Redesigning a minibinder against a phage tail protein

The target is a phage tail protein from Agarivorans sp. B2Z047, possibly a single domain of it.

Target sequence: MSKILGSAVIRHDGSQFHSKLGATLDPGGFVGQAHTGPGRVWGISRRWEPGKLTFAIAAHQDVSLLALRNMTDATITFKGDNGMSFLLTECSAGDAISLNEESGEINCDFVFVECEEI

Starting binder sequence: SEEDDEAVAAGLEQFQGLNPLLQRMMLKHAQHNIRMLRRAVAEAEREGDEEDAREFKASLDAFQQLEAGMLALLAAQ

Co-folded model of the target and the binder:
Amino acid sequence: MSKILGSAVIRHDGSQFHSKLGATLDPGGFVGQAHTGPGRVWGISRRWEPGKLTFAIAAHQDVSLLALRNMTDATITFKGDNGMSFLLTECSAGDAISLNEESGEINCDFVFVECEEI
Amino acid sequence: SEEDDEAVAAGLEQFQGLNPLLQRMMLKHAQHNIRMLRRAVAEAEREGDEEDAREFKASLDAFQQLEAGMLALLAAQ
Repeated sequence: MSKILGSAVIRHDGSQFHSKLGATLDPGGFVGQAHTGPGRVWGISRRWEPGKLTFAIAAHQDVSLLALRNMTDATITFKGDNGMSFLLTECSAGDAISLNEESGEINCDFVFVECEEI
Repeated sequence: SEEDDEAVAAGLEQFQGLNPLLQRMMLKHAQHNIRMLRRAVAEAEREGDEEDAREFKASLDAFQQLEAGMLALLAAQ
């Protein structure tokens, strides 16, 4: 229900990275707001889940794995396959940044402080 | 309500265990819900939907209590 497929453009310190297809955005929030069916539920729940953005980028000589793992205060534009677009701000690398040598991809998890539909 | 009070307490307990980045994210999510609930209350009142207005107001109060608690915890750090 909450995850959106799409693609992302990550901007930090004048650098720009493009995700491969199949990036996923989970907006997070207070769990249970969506569990009562298709209508909205505005009641407070007992749990909160953080938002996450998961994507892959192509590994290149000019992409530092350490710099990605230490990245903070990035800005990300996410374009969903459903036609919605989001601006994610104050984005930071999550715990699981890894290189897949067979595929040549860097798998990235990012978290963000704000998520605004644009 | 007693269920709302338990949810607020659970939320504050969770908040205390989060790192600062996640704390900011949780706070922003609560503030977003407060904004949306204020709009929902206003719409329900304009349309005369008294039951909806009452339910949205109860939810709004719960999120405002949660926000106040989170802000107090941040100020104590």

All structures and changes in binding described here are computed predictions, not laboratory measurements.

The first step is L18R. The binder's Leu18, in the loop after helix 1, rests against the target's Trp48. Predicted affinity is far lower, and the starting sequence remains the working design. The variant cannot be placed reliably on the target, so its contacts are unknown, but a charged side chain probably makes a poor substitute for leucine's greasy cover on the tryptophan.

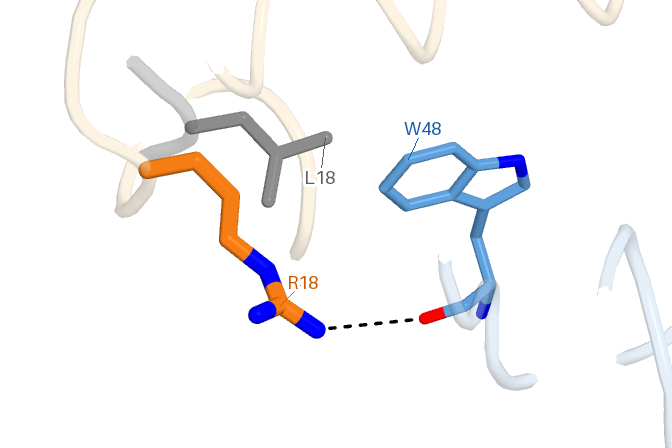
L18R beside target Trp48, with the old side chain in gray, the new one in orange and the target in blue. These views use one predicted model apiece and draw its polar contacts as dashes; the text goes by what most predictions agree on, which may be fewer bonds.

Step 2, M25L, changes a helix 2 methionine that lies against the target's Trp48, Pro50, Val111 and Phe112. Computed binding goes down, and the swap is dropped. Leucine keeps Trp48 and Val111 and adds Val113, but loses Pro50 and Phe112. Its shorter, branched side chain may not reach as far into this site.

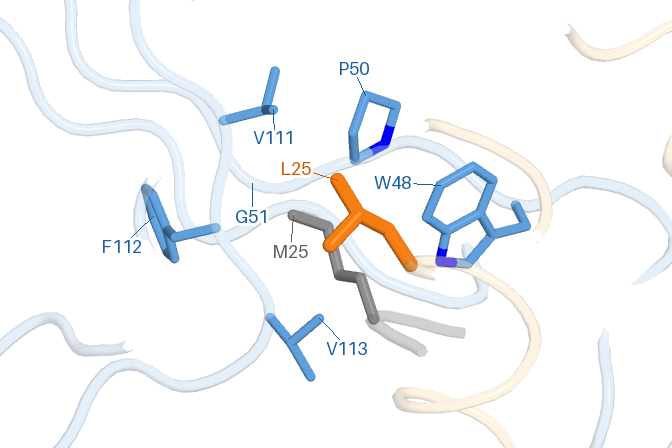
M25L among target Trp48, Pro50, Val111, Phe112 and Val113.

Next door on helix 2, Arg24 forms a salt bridge with target Glu90 and touches Val113. Step 3, R24W, is predicted to impair binding, so arginine stays. Tryptophan touches both residues but cannot pair with the charge. The lost salt bridge is the likely cost, even though binder His29 trades its contact with target Gly29 for a hydrogen bond to the Val113 backbone.

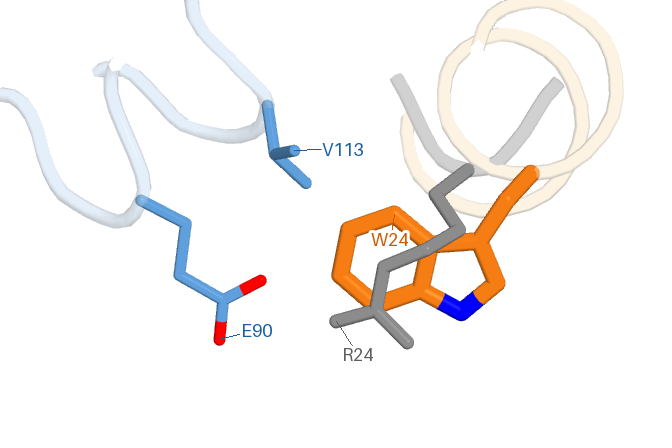
R24W with target Glu90 and Val113.

In step 4, D4E lengthens a helix 1 aspartate that only grazes target Ile44. Predicted affinity is about the same, and the swap is not kept. Glutamate is just as peripheral, which may explain the tolerance, although binder Leu22 loses contact with target Pro50.

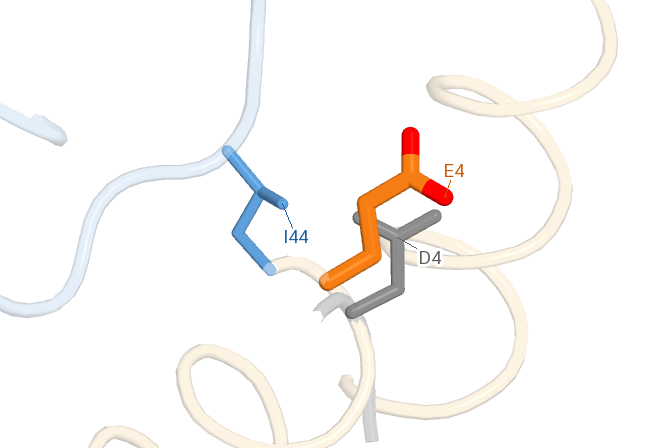
D4E near target Ile44.

Step 5 is L21W, at a helix 2 leucine that touches target Val111. By the model, the variant is less likely to bind, and it is set aside. Tryptophan meets Val113 instead, while binder Asn33 gains a hydrogen bond to target Gln33. The broad ring may be too bulky to sit against Val111 as leucine does.

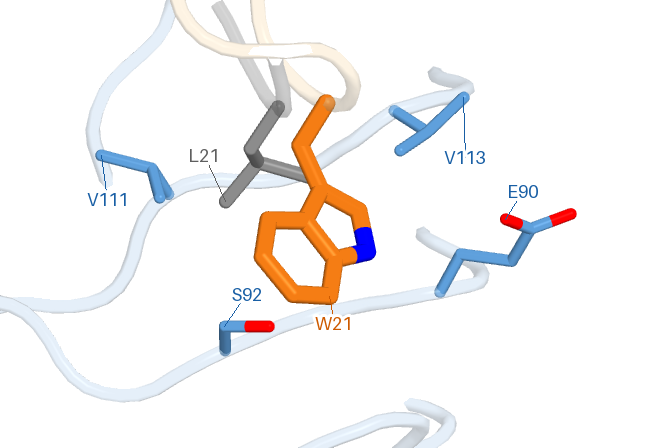
L21W with target Glu90, Ser92, Val111 and Val113.

Ala7, on helix 1 of the binder, sits against the target's Ile44 and Arg46. Step 6, A7G, leaves computed binding essentially level, and alanine is retained. Glycine only brushes target Ile44 and Ser45, and the bond between binder Asn33 and target Gln33 appears again. The methyl group seems to contribute little.

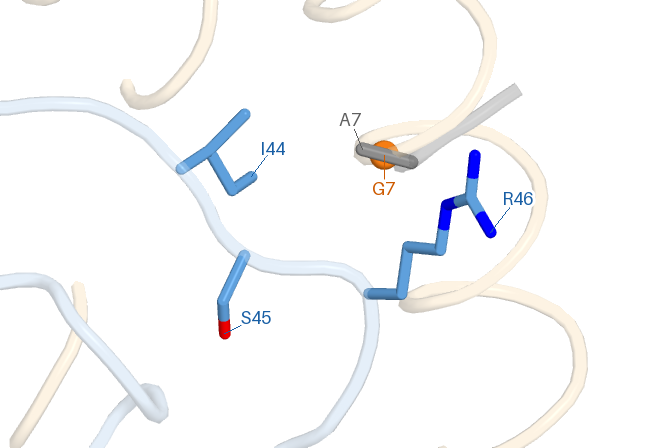
A7G beside target Ile44, Ser45 and Arg46.

Step 7 makes the swap M36Q in helix 2, where methionine leans on target Trp42. Predicted affinity hardly moves, so the working design stands. Glutamine also lies against the ring, suggesting that a polar chain of similar length serves here. Elsewhere, binder Met25 loses contact with target Val111.

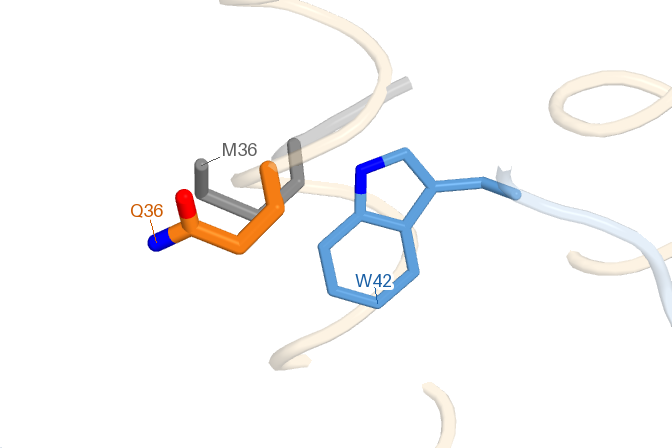
M36Q next to target Trp42.

Step 8, M25Q, returns to the binder methionine that touches target Trp48, Pro50, Val111 and Phe112. The swap is predicted to improve binding and enters the working design. Gln25 lies against Trp48 and Val113 and hydrogen bonds to the backbone of target Gly51 and Phe112. Binder Leu21 now reaches target Val113 and binder His29 bonds to the backbone of target Pro27, while binder Ala10 eases away from target Arg46. Glutamine is slender like methionine, and its amide probably helps by satisfying backbone groups that neither methionine nor leucine pairs with.

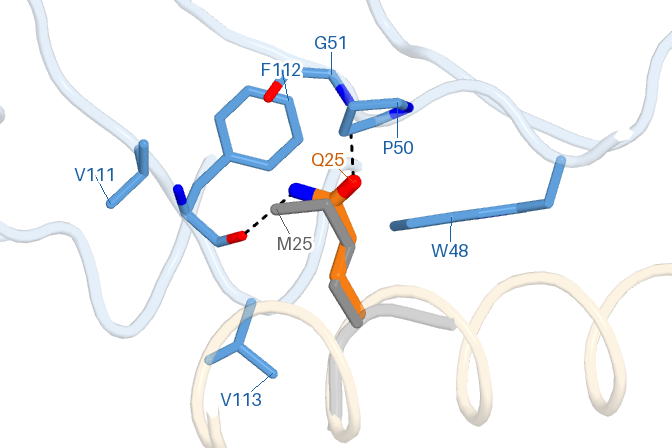
M25Q among target Trp48, Pro50, Gly51, Phe112 and Val113.

In step 9, H32R replaces a helix 2 histidine that has no consistent contact with the target. Computed binding is much as before, and histidine stays. Even the longer arginine only skims target Cys115, apparently too lightly to matter.

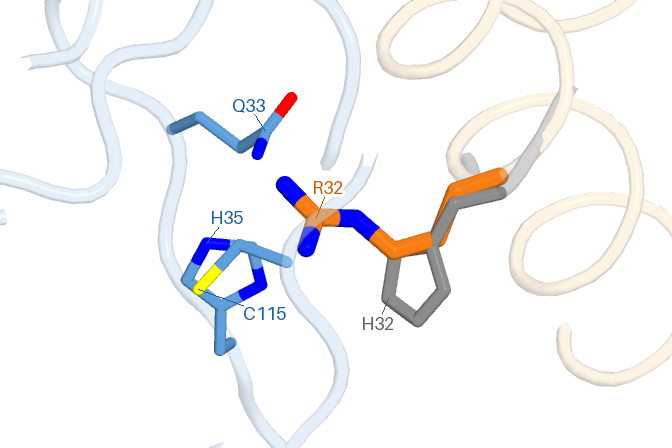
H32R with target Gln33, His35 and Cys115.

Step 10 is L18Q, at the binder's loop leucine on target Trp48. It is predicted to destabilize the complex severely and is discarded. Glutamine finds no lasting contact, the binder shifts on the target, and its Leu21 and Gln25 both lose target Val113. Since neutral glutamine fares badly as arginine does, the shared problem is probably the loss of hydrophobic packing, more than charge itself.

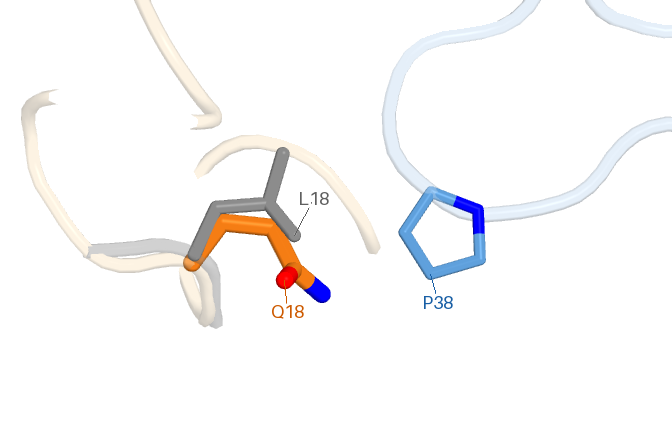
L18Q, with the earlier binder superimposed on the variant and target Pro38 drawn.

On helix 3, the binder's Asp52 makes only glancing contact with target Gly39. Step 11, D52Q, has no clear effect on predicted affinity and is not carried forward. Glutamine settles more closely against Gly39, but a glycine presumably offers little surface to bury.

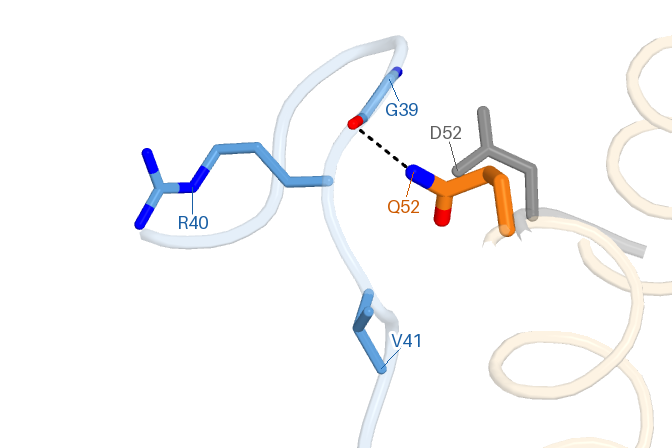
D52Q near target Gly39, Arg40 and Val41.

Step 12, G11L, puts a side chain on a helix 1 glycine that makes no regular contact with the target. Computed binding goes up, and Leu11 joins Gln25 in the working design. The leucine nestles against target Phe30, Ile44, Arg46, Arg47 and Trp48, and binder Asp4 now rests on Ile44. It likely fills a vacant space lined by hydrophobic groups and the nonpolar parts of the arginines. Leucine also favors a helix more than glycine does, which may add to the gain.

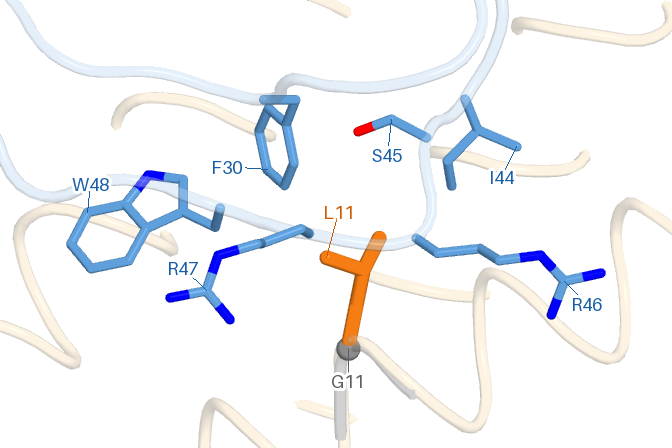
G11L among target Phe30, Ile44, Arg46, Arg47 and Trp48.

One helical turn along, the binder's Gln14 touches target Trp48 and hydrogen bonds to its backbone. With Q14V, in step 13, the design is about as likely to bind, by the model, and glutamine is kept. Valine gives up the bond and scarcely reaches Trp48. The binder's Leu11, Leu22 and Leu66 lose target Trp48, Pro50 and Ile44, respectively, while its Ala7 and Glu55 gain target Ser45 and His35. These gains may offset the losses, though the contacts do not clearly explain the result.

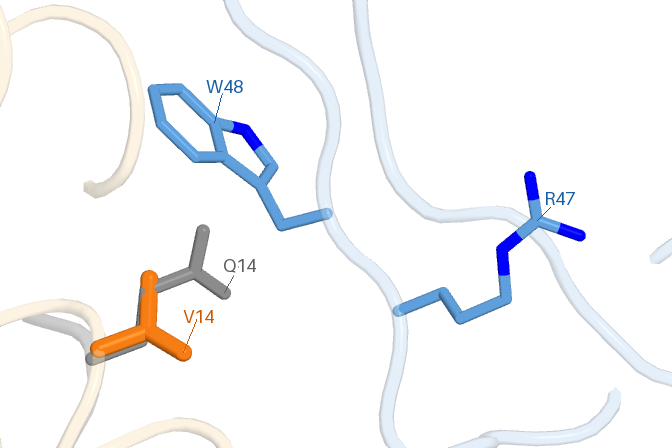
Q14V beside target Arg47 and Trp48.

Step 14 is A10E, at a helix 1 alanine just within reach of target Arg46. Predicted affinity is essentially unchanged, and the swap is left out. Glutamate lies along the arginine and forms a salt bridge with it. Binder Glu6 already pairs with Arg46, so another acid may add little beyond the cost of shedding its water.

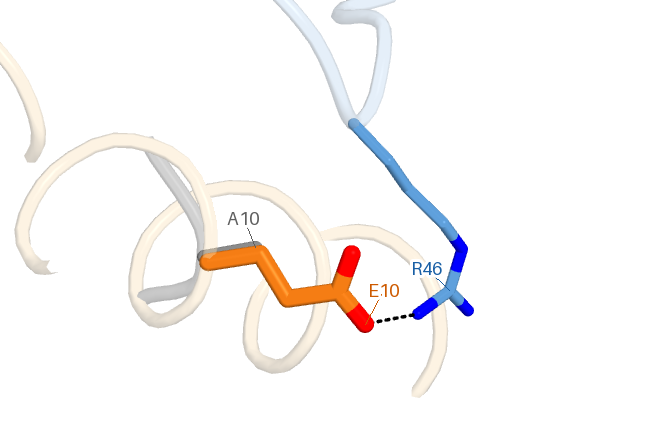
A10E with target Arg46.

In step 15, M26D replaces a helix 2 methionine that contacts the target's Phe30 and Trp48. Computed binding falls sharply, so methionine remains. No dependable arrangement of the complex emerges. A plausible cause is that aspartate removes a long nonpolar side chain and puts a charge against aromatic rings that cannot compensate for it.

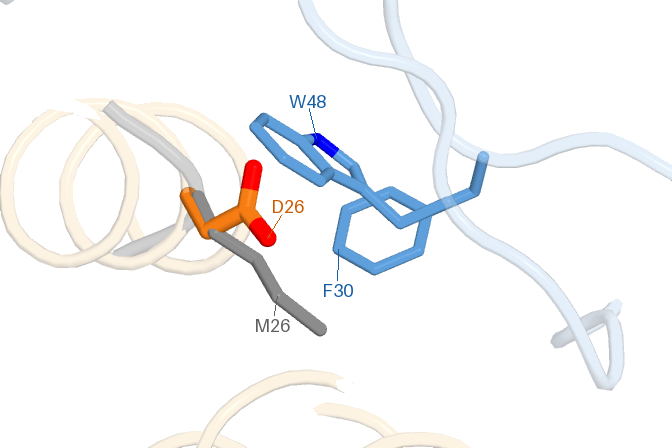
M26D overlaid on the working design, with target Phe30 and Trp48.

Step 16, Q25E, alters the binder glutamine that touches target Trp48 and Val113 and bonds to the backbone of Gly51 and Phe112. Predicted affinity is lower, and Gln25 is retained. Glutamate fits against Trp48, Pro50, Phe112 and Val113 and keeps the bond to Gly51, but loses the one to Phe112. Binder His29 also loses its bond to target Pro27 and its contact with Gly29. An amide can both donate and accept hydrogen bonds, whereas a carboxylate only accepts, so the missing donor and a partly buried charge are the likely costs.

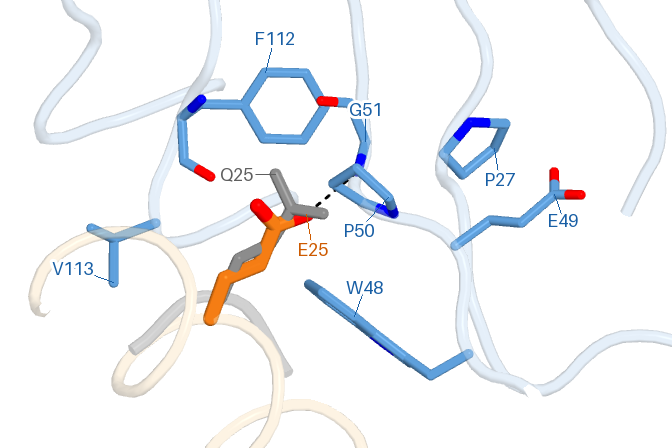
Q25E among target Pro27, Trp48, Pro50, Gly51, Phe112 and Val113.

Step 17, M26W, revisits the binder methionine lying on target Phe30 and Trp48. By the model, this variant is far less likely to bind, and it is rejected. Its position on the target is too uncertain to give contacts. Tryptophan is largely nonpolar, so hydrophobicity alone seems insufficient here, and the site probably also needs a slim, flexible shape.

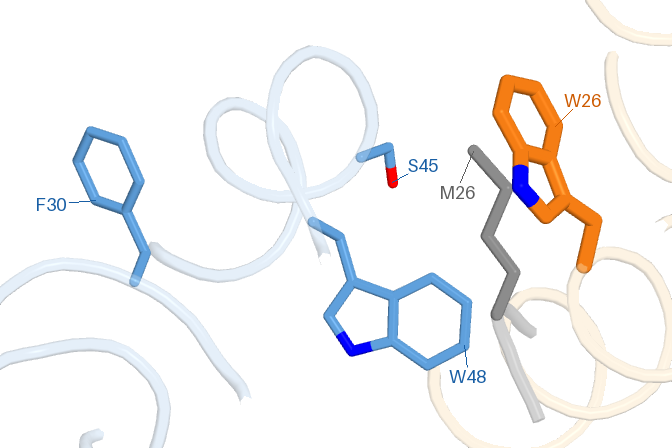
M26W with target Phe30, Ser45 and Trp48.

The binder's Asn33, on helix 2, lightly brushes target Phe30 and Trp42. Step 18, N33E, makes no appreciable difference to computed binding and is not adopted. Glutamate makes fuller contact with Phe30, but an acid probably gains little from a nonpolar ring.

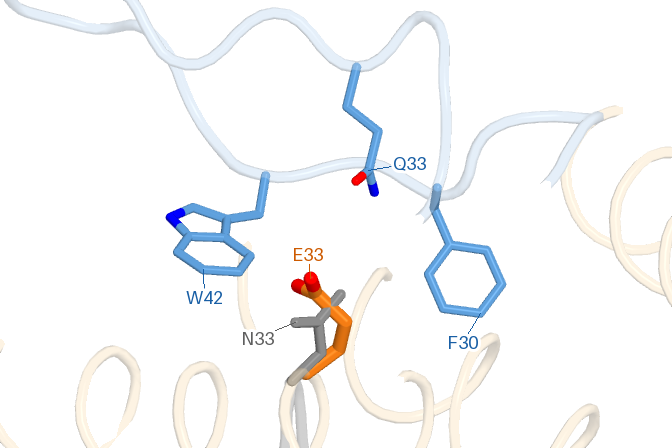
N33E near target Phe30, Gln33 and Trp42.

Step 19 is L37Q, at a helix 2 leucine resting on target Trp42. Predicted affinity stays about level, and the working design keeps leucine. Glutamine touches target Val41 and hydrogen bonds to the Trp42 backbone, while binder Met36 loses contact with that tryptophan. The new bond may roughly repay the lost packing.

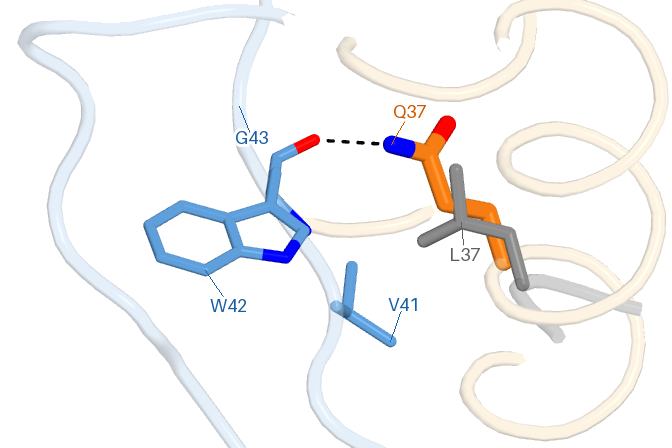
L37Q beside target Val41, Trp42 and Gly43.

The best design overall is G11L/M25Q, whose predicted affinity is far higher than that of the starting binder and whose interface is modelled with confidence.

Final binder sequence: SEEDDEAVAALLEQFQGLNPLLQRQMLKHAQHNIRMLRRAVAEAEREGDEEDAREFKASLDAFQQLEAGMLALLAAQ

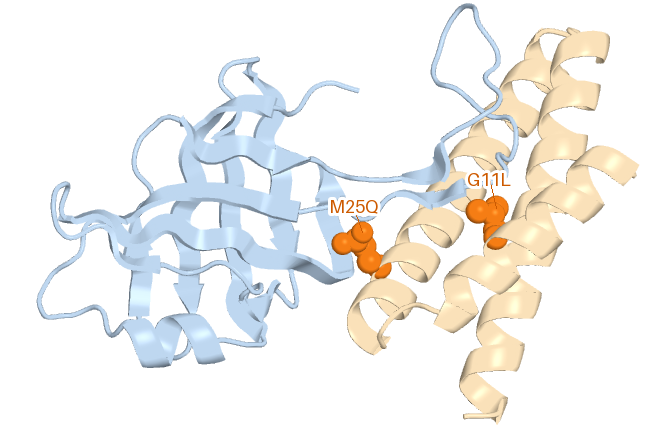
The final complex, with the target in pale blue, the binder in pale orange and the G11L/M25Q side chains as orange spheres.

The predictions favor a binder that covers the target's Trp48 and Phe30 with well-fitted nonpolar side chains: leucine at binder positions 11 and 18, and methionine at 26. At position 25 they favor glutamine, whose amide pairs with the target backbone at Gly51 and Phe112. Nearby, they prefer binder Leu21 against target Val111 and Val113, and binder Arg24 opposite target Glu90. The binder's Leu22, His29, Ala30, Ser59, Ala62, Phe63 and Leu66 also line the modelled interface, but no swap tests them.

The changes to avoid, by the same predictions, are above all polar or charged residues at binder position 18 and an acid or a bulky ring at 26, followed by tryptophan at 21 or 24 and leucine or glutamate at 25. Binder positions 36 and 37, beside target Trp42, each tolerate glutamine, and the swaps tried at 4, 7, 10, 14, 32, 33 and 52 change little, even when they add a contact. For this target, the computed gains come from filling open space and satisfying backbone groups around its Trp48.